Engineer: How does a nanobody grip a surface that mixes acidic side chains, exposed backbone and small hydrophobic patches? That is the problem on PTS glucose transporter subunit IIA from Ancrocorticia populi.

Target: MRNPPAREILNLGVFQSGEVMALTDKNNDPQAGEPANTIEVASPLAGKVIPLAEIPDGDFSSGGLGAGVGIDPTSRTVVAPDDGEVLLAFPTGHGVGLRLDSGVELLIHVGIDTINMQGKGFTIAVAQGERVSAGQTLITFDTQAIVGAGFSPITPITITNQAQFVGVEQAAAGEVAQGEGLLRVTPRA

Starting nanobody: QVQLVESGGGLVQAGGSLRLSCAASGFIYRSDFLGWYRQAPGKEREFVAAISILTDITYYADSVKGRFTISRDNAKNTVYLQMNSLKPEDTAVYYCAVPRLRPKRDERRRMYWGQGTQVTVSS

This is the structural model for those sequences.
């Protein structure tokens, strides 16, 4: 016997506008331009940013696949956020793992359970071991095919080697453009 | 258990308009979108439009883009499909559907479907 979760089917997006969500907002930095050892990870696609915990997949939302965010996409391409190397190219074309030259290892997974689409609606333009440049197209995807087959197009973007860093913070709120700063990674000193 | 009830179908002349409603009850499950699908006789069910419950981003099949508008009213747990400039090719049974909560063990995608509402567009 299973207890269902929340009681609202169409009333989930609980979010607060304003700066209350800045839990790191200690306001102890009076100097703008504080240290530049922060790594910014650009968004590989455009859309609305979803907090990690709201991703409709327990492995992602629990943080088990790394810190990060989800994006509900408004674009149909995934681009490399920075220069790097392809660590993994899913055979079905719905996901890619990158090692960015900054040292960040990134998993980009288009949609939820989309492995079950068996490659339909996805075109991957890169192979494992390939070097990529910032802005280079990695995946083209058909959002109509994803939603039409009954899958979520929400795209987790997670840092799989987060243990090598002090912290990962969301750098964008609300909407994000492709190439806009999405995550801020603090390396160890 | 989610229950979905479509209404608003009917007979309309080409160029006309209809507004479909999908009332949802038994909400208990997290869902990330609600979709409209249609099936004409002898054809496979096809996607029409969807709205993200989390973000309100809307998605449309190319065949209806610019003519159909999906929207929702959270206070009534209702999603609407406004269908304008209707064509005989739009004749079908229209279904609303939401994805089921996905258990980790279940690899098959499943949807909760409504019973459907008939739309007939005469030339």
């Amino acid at each position: 016997m299973r207890n269902p979760p929340a009681r609202e089917i169409l009333n989930l997006g609980v979010f607060q506008s304003g700066e209350v969500m800045a839990l790191t907002d200690k306001n102890n930095d009076p100097q703008a331009g504080e240290p530049a050892n922060t790594i910014e990870v650009a968004s590989p696609l455009a859309g609305k940013v979803i907090p990690l915990a709201e991703i409709p997949d327990g492995d992602f939302s629990s943080g088990g696949l790394g810190a990060g965010v989800g994006i509900d996409p408004t674009s149909r391409t995934v681009v490399a956020p920075d220069d790097g190397e392809v660590l993994l190219a899913f055979p079905t074309g719905h996901g890619v793992g990158l090692r960015l030259d900054s040292g960040v290892e990134l998993l980009i997974h288009v949609g939820i359970d989309t492995i079950n689409m068996q490659g339909k609606g996805f075109t991957i333009a890169v192979a494992q071991g390939e070097r990529v440049s910032a802005g280079q197209t990695l995946i083209t995807f058909d959002t109509q095919a994803i939603v039409g087959a009954g899958f979520s197009p929400i795209t987790p973007i997670t840092i799989t080697n987060q243990a090598q860093f002090v912290g990962v913070e969301q750098a964008a709120a609300g909407e994000v453009a492709q190439g806009e700063g999405l995550l801020r990674v603090t390396p160890r000193a | 258990q989610v229950q979905l009830v479509e209404s608003g179908g009917g007979l309309v002349q080409a160029g006309g308009s209809l507004r479909l409603s999908c009332a949802a009850s038994g909400f208990i499950y997290r869902s990330d979108f609600l979709g409209w699908y249609r099936q004409a006789p002898g054809k496979e069910r096809e996607f029409v439009a969807a709205i993200s419950i989390l973000t309100d981003i809307t998605y449309y099949a190319d065949s209806v883009k610019g003519r159909f508008t999906i929207s929702r009213d959270n206070a009534k747990n209702t999603v609407y499909l406004q269908m304008n400039s209707l064509k005989p090719e739009d004749t079908a049974v229209y279904y609303c559907a939401v994805p089921r909560l996905r258990p980790k063990r279940d690899e098959r995608r499943r949807m909760y479907w409504g019973q459907g509402t008939q739309v007939t567009v005469s030339s």

Analyst: Each polar group it buries needs a partner, and each hydrophobic patch needs a side chain that fits. All structures and binding changes here are computed, not measured. Numbering runs sequentially along each chain, with no antibody scheme.

Engineer: What does Phe27Asp do in the binder's CDR1?

Analyst: Phe27 has no steady target contact, and predicted affinity is essentially unchanged. Asp27 finds no partner either, though the pose shifts. The starting design remains the incumbent, our best so far.

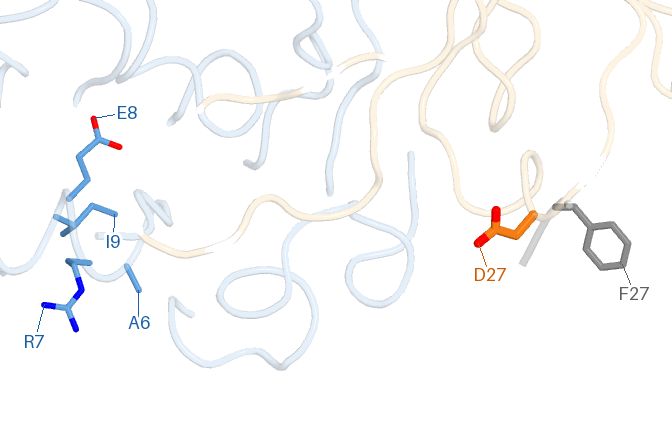
Phe27Asp near target Ala6, Arg7, Glu8 and Ile9, with the old side chain gray, the new one orange and target residues blue. The close-ups each come from a single predicted structure, whose polar contacts are dashed; the text counts only contacts that most of the models share.

Engineer: And Ile57Ser in CDR2, where isoleucine rests against target Lys48, Asp72 and Thr74?

Analyst: That mutant comes out ahead in the prediction and becomes the incumbent. Ser57 hydrogen-bonds to Asp72, whose carboxylate probably prefers a hydroxyl to a hydrocarbon neighbor. The pose also shifts: binder Arg30 gains a salt bridge to target Glu54, and binder Tyr37 moves its backbone-directed hydrogen bond from target Val147 to Gly148.

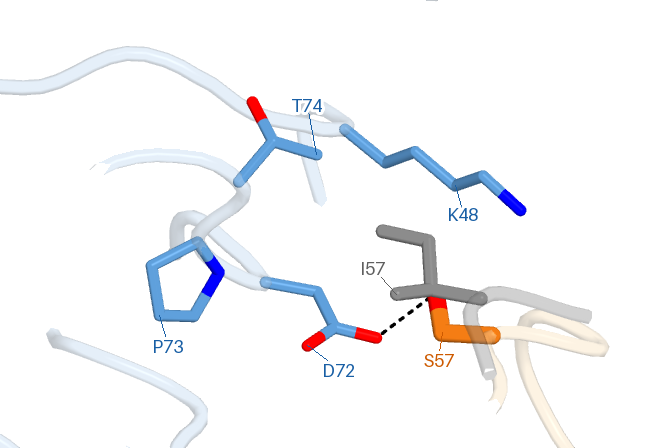
Ile57Ser beside target Lys48, Asp72, Pro73 and Thr74.

Engineer: What about Leu54Asn, Thr55Trp and Arg109Trp together?

Analyst: Binder Leu54 lies against target Glu54, Thr55 hydrogen-bonds to target Lys48 and Asp72, and Arg109 has no steady contact. The mutant is expected to be a much weaker binder and is dropped. No reliable pose emerges. Tryptophan may crowd the polar site that Thr55 fills, but the three effects cannot be separated.

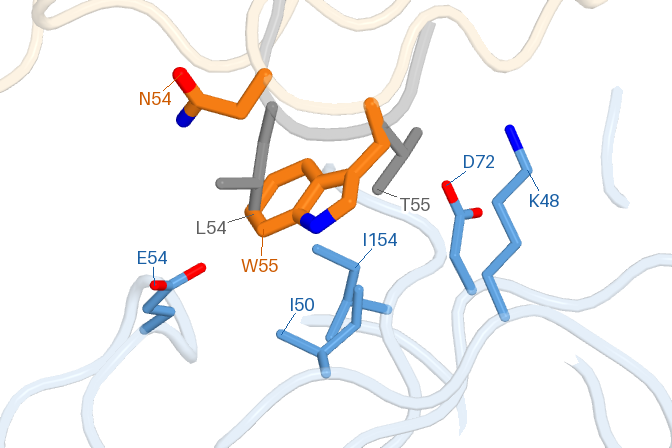
Thr55Trp and Leu54Asn laid onto the earlier pose, near target Lys48, Ile50, Glu54, Asp72 and Ile154.

Engineer: How does the combination of Phe33Ile, Ile53Val and Pro99Asn fare?

Analyst: Phe33 in CDR1 touches target Val147 and Ser152, Ile53 has no steady partner, and Pro99 in CDR3 sits on target Gly150. Predicted affinity increases, so all three carry forward. Ile33 keeps only the Ser152 contact, Val53 stays uninvolved, and Asn99 adds a hydrogen bond to the Gly150 backbone. Binder Arg102 also leaves target Asp113 for Ile55 and Pro56. The added bond may contribute, but no single mutation can take the credit here.

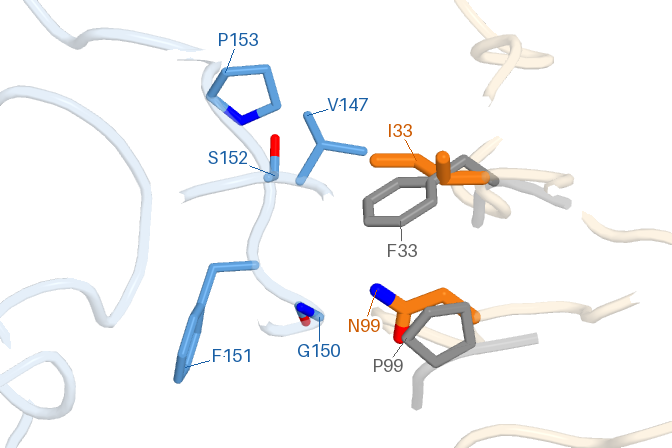
Phe33Ile and Pro99Asn along target Val147 and Gly150 through Pro153.

Engineer: Binder Ser57 hydrogen-bonds to target Asp72. What happens with Ser57Thr?

Analyst: It is predicted to weaken binding, so serine stays. Thr57 keeps the bond and also presses against Asp72. Threonine and isoleucine both branch at the beta carbon and both trail serine, which suggests little room beside that carboxylate.

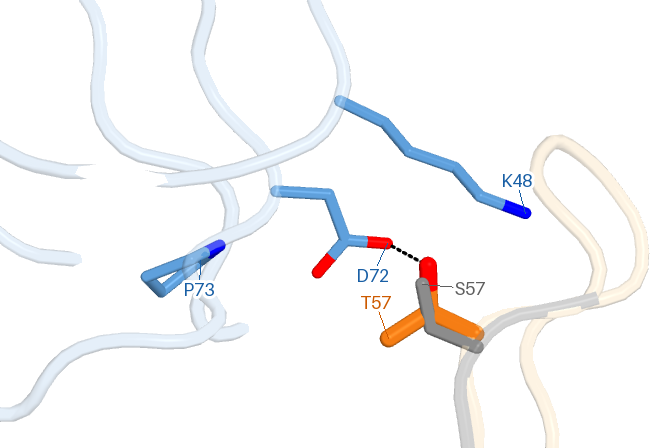
Ser57Thr beside target Lys48, Asp72 and Pro73.

Engineer: And Arg102Thr in CDR3?

Analyst: Arg102 hydrogen-bonds to the backbone of target Ile55 and leans on Pro56. The mutant comes out behind in the prediction and is not kept. Thr102 makes no steady contact, so it apparently gives up those interactions with nothing in return.

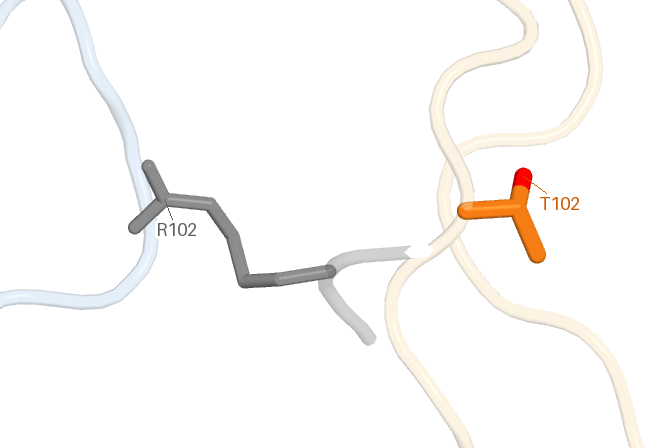
Arg102Thr, with the old binder laid onto the new pose and no target residue close enough to draw.

Engineer: What does Ser52Glu do in CDR2, where serine only grazes target Asp72?

Analyst: Predicted affinity decreases sharply, and the incumbent stands. Glu52 hydrogen-bonds to target Ser152 and touches Pro153, but brings its negative charge close to Asp72. That repulsion probably outweighs the gains. The binder's Tyr37, Thr55 and Asp62 also lose contacts.

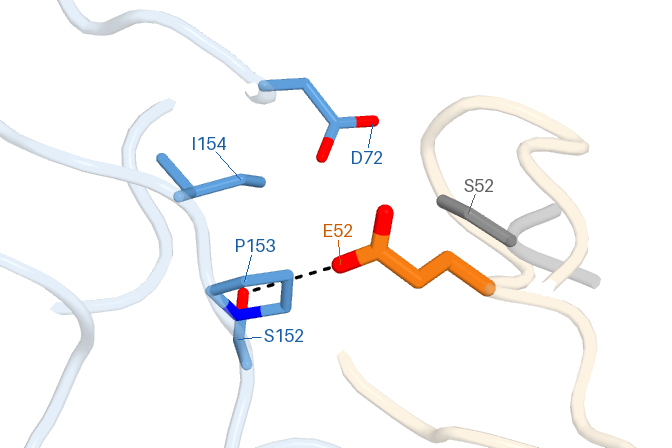
Ser52Glu among target Asp72, Ser152, Pro153 and Ile154.

Engineer: And Leu101Gln in CDR3, where leucine rests on target Ser152?

Analyst: This mutant is expected to be a stronger binder and takes over as incumbent. Gln101 still touches Ser152, reaches target Pro56, and hydrogen-bonds to the backbone at Gly150 and Ser152. Its amide likely satisfies exposed peptide groups that leucine can only cover. Next door, Arg102 exchanges its Ile55 and Pro56 contacts for salt bridges to target Asp57 and Asp113.

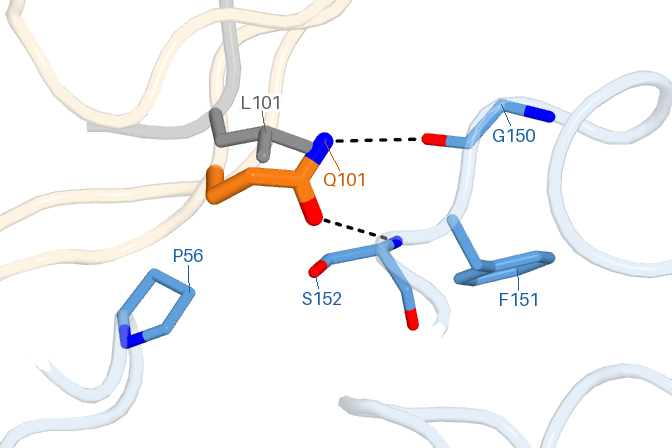
Leu101Gln with target Pro56, Gly150, Phe151 and Ser152.

Engineer: What about combining Arg30Glu, Leu54Arg and Tyr59Glu?

Analyst: Binder Arg30 and Leu54 both meet target Glu54, through a salt bridge and packing respectively. Tyr59 hydrogen-bonds to target Asp72 and lies against Thr143, Val147 and Pro153. The trio is predicted to weaken binding greatly and is discarded. The pose is different, with Glu30 and Arg54 lacking steady partners and Glu59 touching target Ala6 and Ile9. Placing acids opposite Glu54 and Asp72 plausibly disfavors the old pose, though no mutation is isolated.

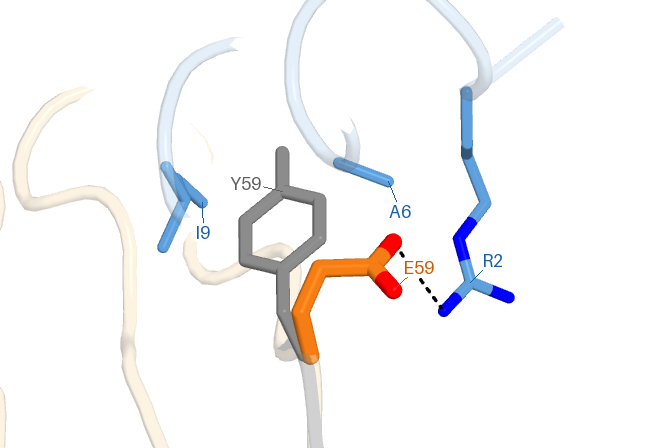
Tyr59Glu near target Arg2, Ala6 and Ile9, with the old binder laid onto the new pose.

Engineer: Arg102 now pairs with target Asp57 and Asp113. How does Arg102Asn compare?

Analyst: It comes out level in the prediction, and arginine stays. Asn102 merely brushes target Arg2, Pro56 and Asp57, and binder Arg105 loses its salt bridge to target Asp59. The contacts don't explain why this is tolerated when threonine, in an earlier background, is not.

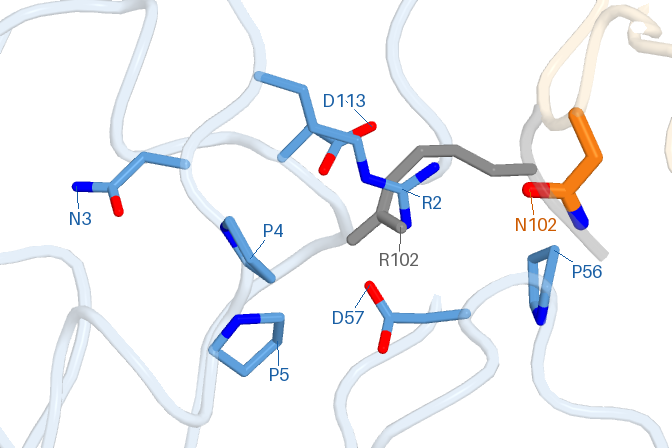
Arg102Asn near target Arg2 through Pro5, Pro56, Asp57 and Asp113.

Engineer: And Arg105Thr, also in CDR3?

Analyst: Arg105 touches target Gly58, pairs with Asp59 and hydrogen-bonds to Ser62. The mutation is expected neither to help nor to hurt, so the incumbent is unchanged. Thr105 has no steady contact. Perhaps water competes so well for these polar groups that their pairing adds little.

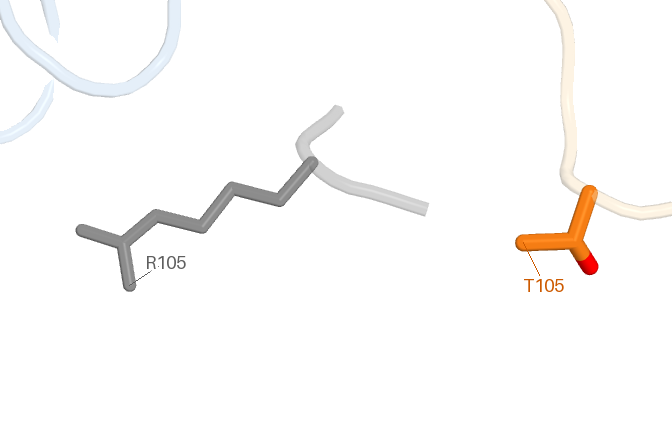
Arg105Thr, with the old binder laid onto the new pose and no target residue within drawing range.

Engineer: Ser52 has no steady target contact at this point. What does Ser52Leu do?

Analyst: It is predicted to strengthen binding, giving a new incumbent. Leu52 settles against target Pro153 and Ile154, probably burying hydrophobic surface without the charge that glutamate brings near Asp72. In CDR3, the backbones of Arg102 and Pro103 also gain hydrogen bonds to target Gly58 and Ser61.

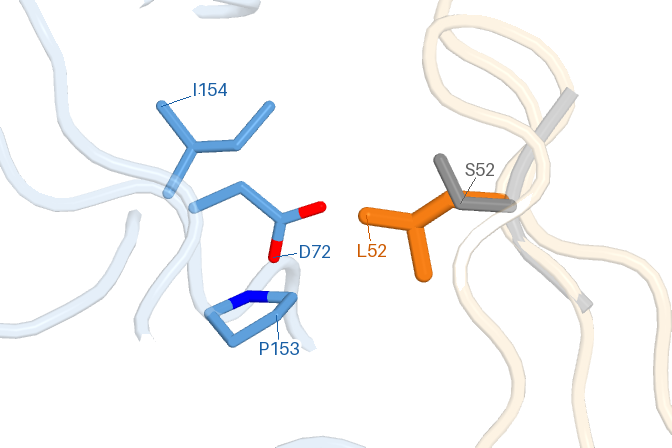
Ser52Leu with target Asp72, Pro153 and Ile154.

Engineer: And Leu54Lys, where the binder's leucine touches target Ile50 and Glu54?

Analyst: That is expected to hurt, so leucine remains. Lys54 keeps both contacts and adds a salt bridge to Glu54, while binder Tyr37 loses its packing against target Gly148. The bridge may not repay the cost of stripping water from a charge beside hydrophobic Ile50.

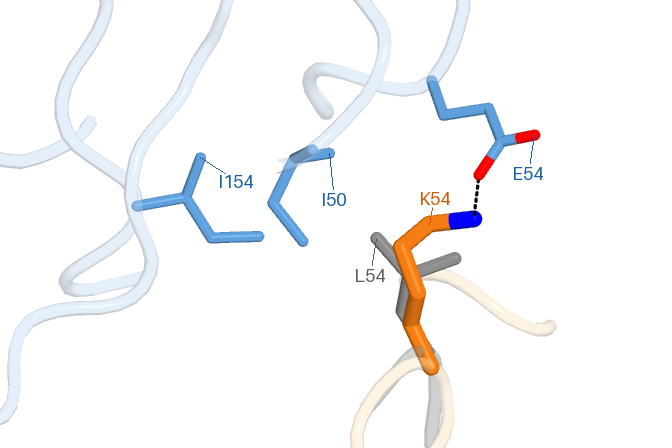
Leu54Lys near target Ile50, Glu54 and Ile154.

Engineer: Ile33 touches target Ser152. What happens on restoring the original residue with Ile33Phe?

Analyst: The mutant falls far behind in the prediction and is set aside. Phe33 reaches target Val147 and Pro153 as well as Ser152, but binder Leu52 loses Pro153, and Tyr37 loses its hold on Gly148. The ring seems to crowd its neighbors. This isolates a predicted preference for isoleucine, at least with Leu52 present.

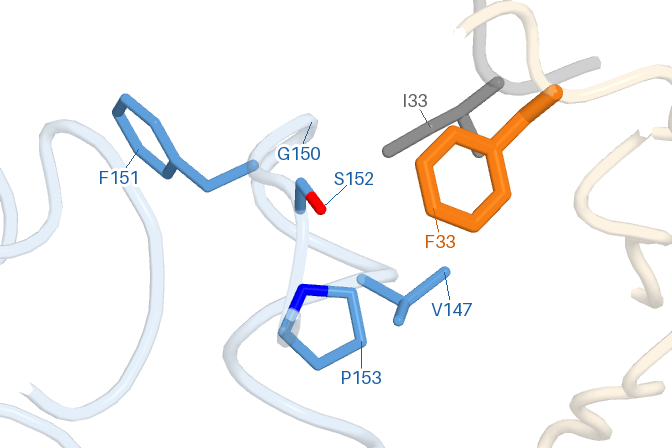
Ile33Phe along target Val147 and Gly150 through Pro153.

Engineer: What about Leu52Trp, Gln101Gly and Pro103Arg together?

Analyst: Leu52 covers target Pro153 and Ile154, Gln101 touches Pro56 and Ser152 while bonding to the Gly150 backbone, and Pro103's backbone bonds to Ser61. Predicted affinity decreases steeply, and the mutant is not kept. It has no dependable pose. Tryptophan may be too large, and losing both glutamine and proline may loosen CDR3, but their shares are unknown.

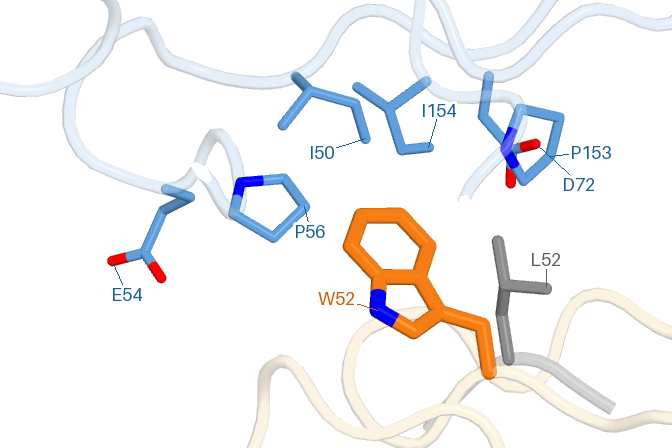
Leu52Trp near target Ile50, Glu54, Pro56, Asp72, Pro153 and Ile154.

Engineer: Which design is best overall?

Analyst: The one carrying Phe33Ile, Ser52Leu, Ile53Val, Ile57Ser, Pro99Asn and Leu101Gln. It is expected to be a much stronger binder than the start, and its interface is modelled with confidence.

Final nanobody: QVQLVESGGGLVQAGGSLRLSCAASGFIYRSDILGWYRQAPGKEREFVAAILVLTDSTYYADSVKGRFTISRDNAKNTVYLQMNSLKPEDTAVYYCAVNRQRPKRDERRRMYWGQGTQVTVSS

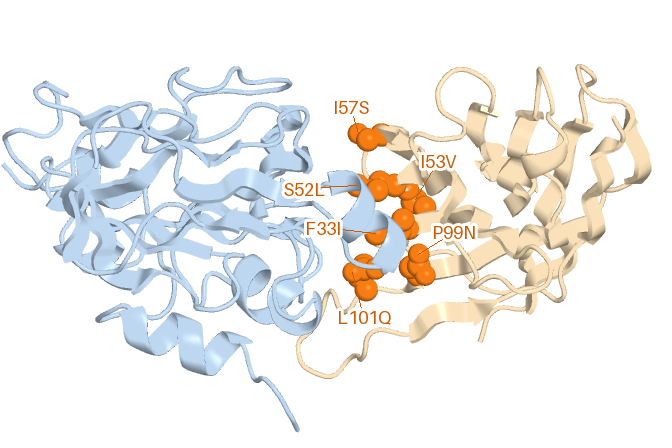
The whole final complex, with the target pale blue, the binder pale orange and side chains that differ from the start as orange spheres.

Engineer: So what does this target want from a binder?

Analyst: The predictions favor hydroxyl groups around target Asp72, supplied by binder Thr55, Tyr59 and a small Ser57. They favor medium aliphatic side chains at binder positions 33, 52 and 54, against target Ser152, the Pro153 and Ile154 patch, and Ile50 respectively. The exposed backbone at target Gly150 suits an amide such as Gln101. Framework Tyr37, Phe47, Tyr60 and Asp62 hold the target's Gln144 to Gly148 helix, though none is varied here. Arginines at 30, 102 and 105 meet the target's acids, but the last two can each be replaced without predicted loss, depending on the substitute.

The predictions argue against negative charge near Asp72, beta branching at binder position 57, lysine at 54, and phenylalanine at 33 alongside Leu52. An added contact is favored only when it fits without displacing its neighbors.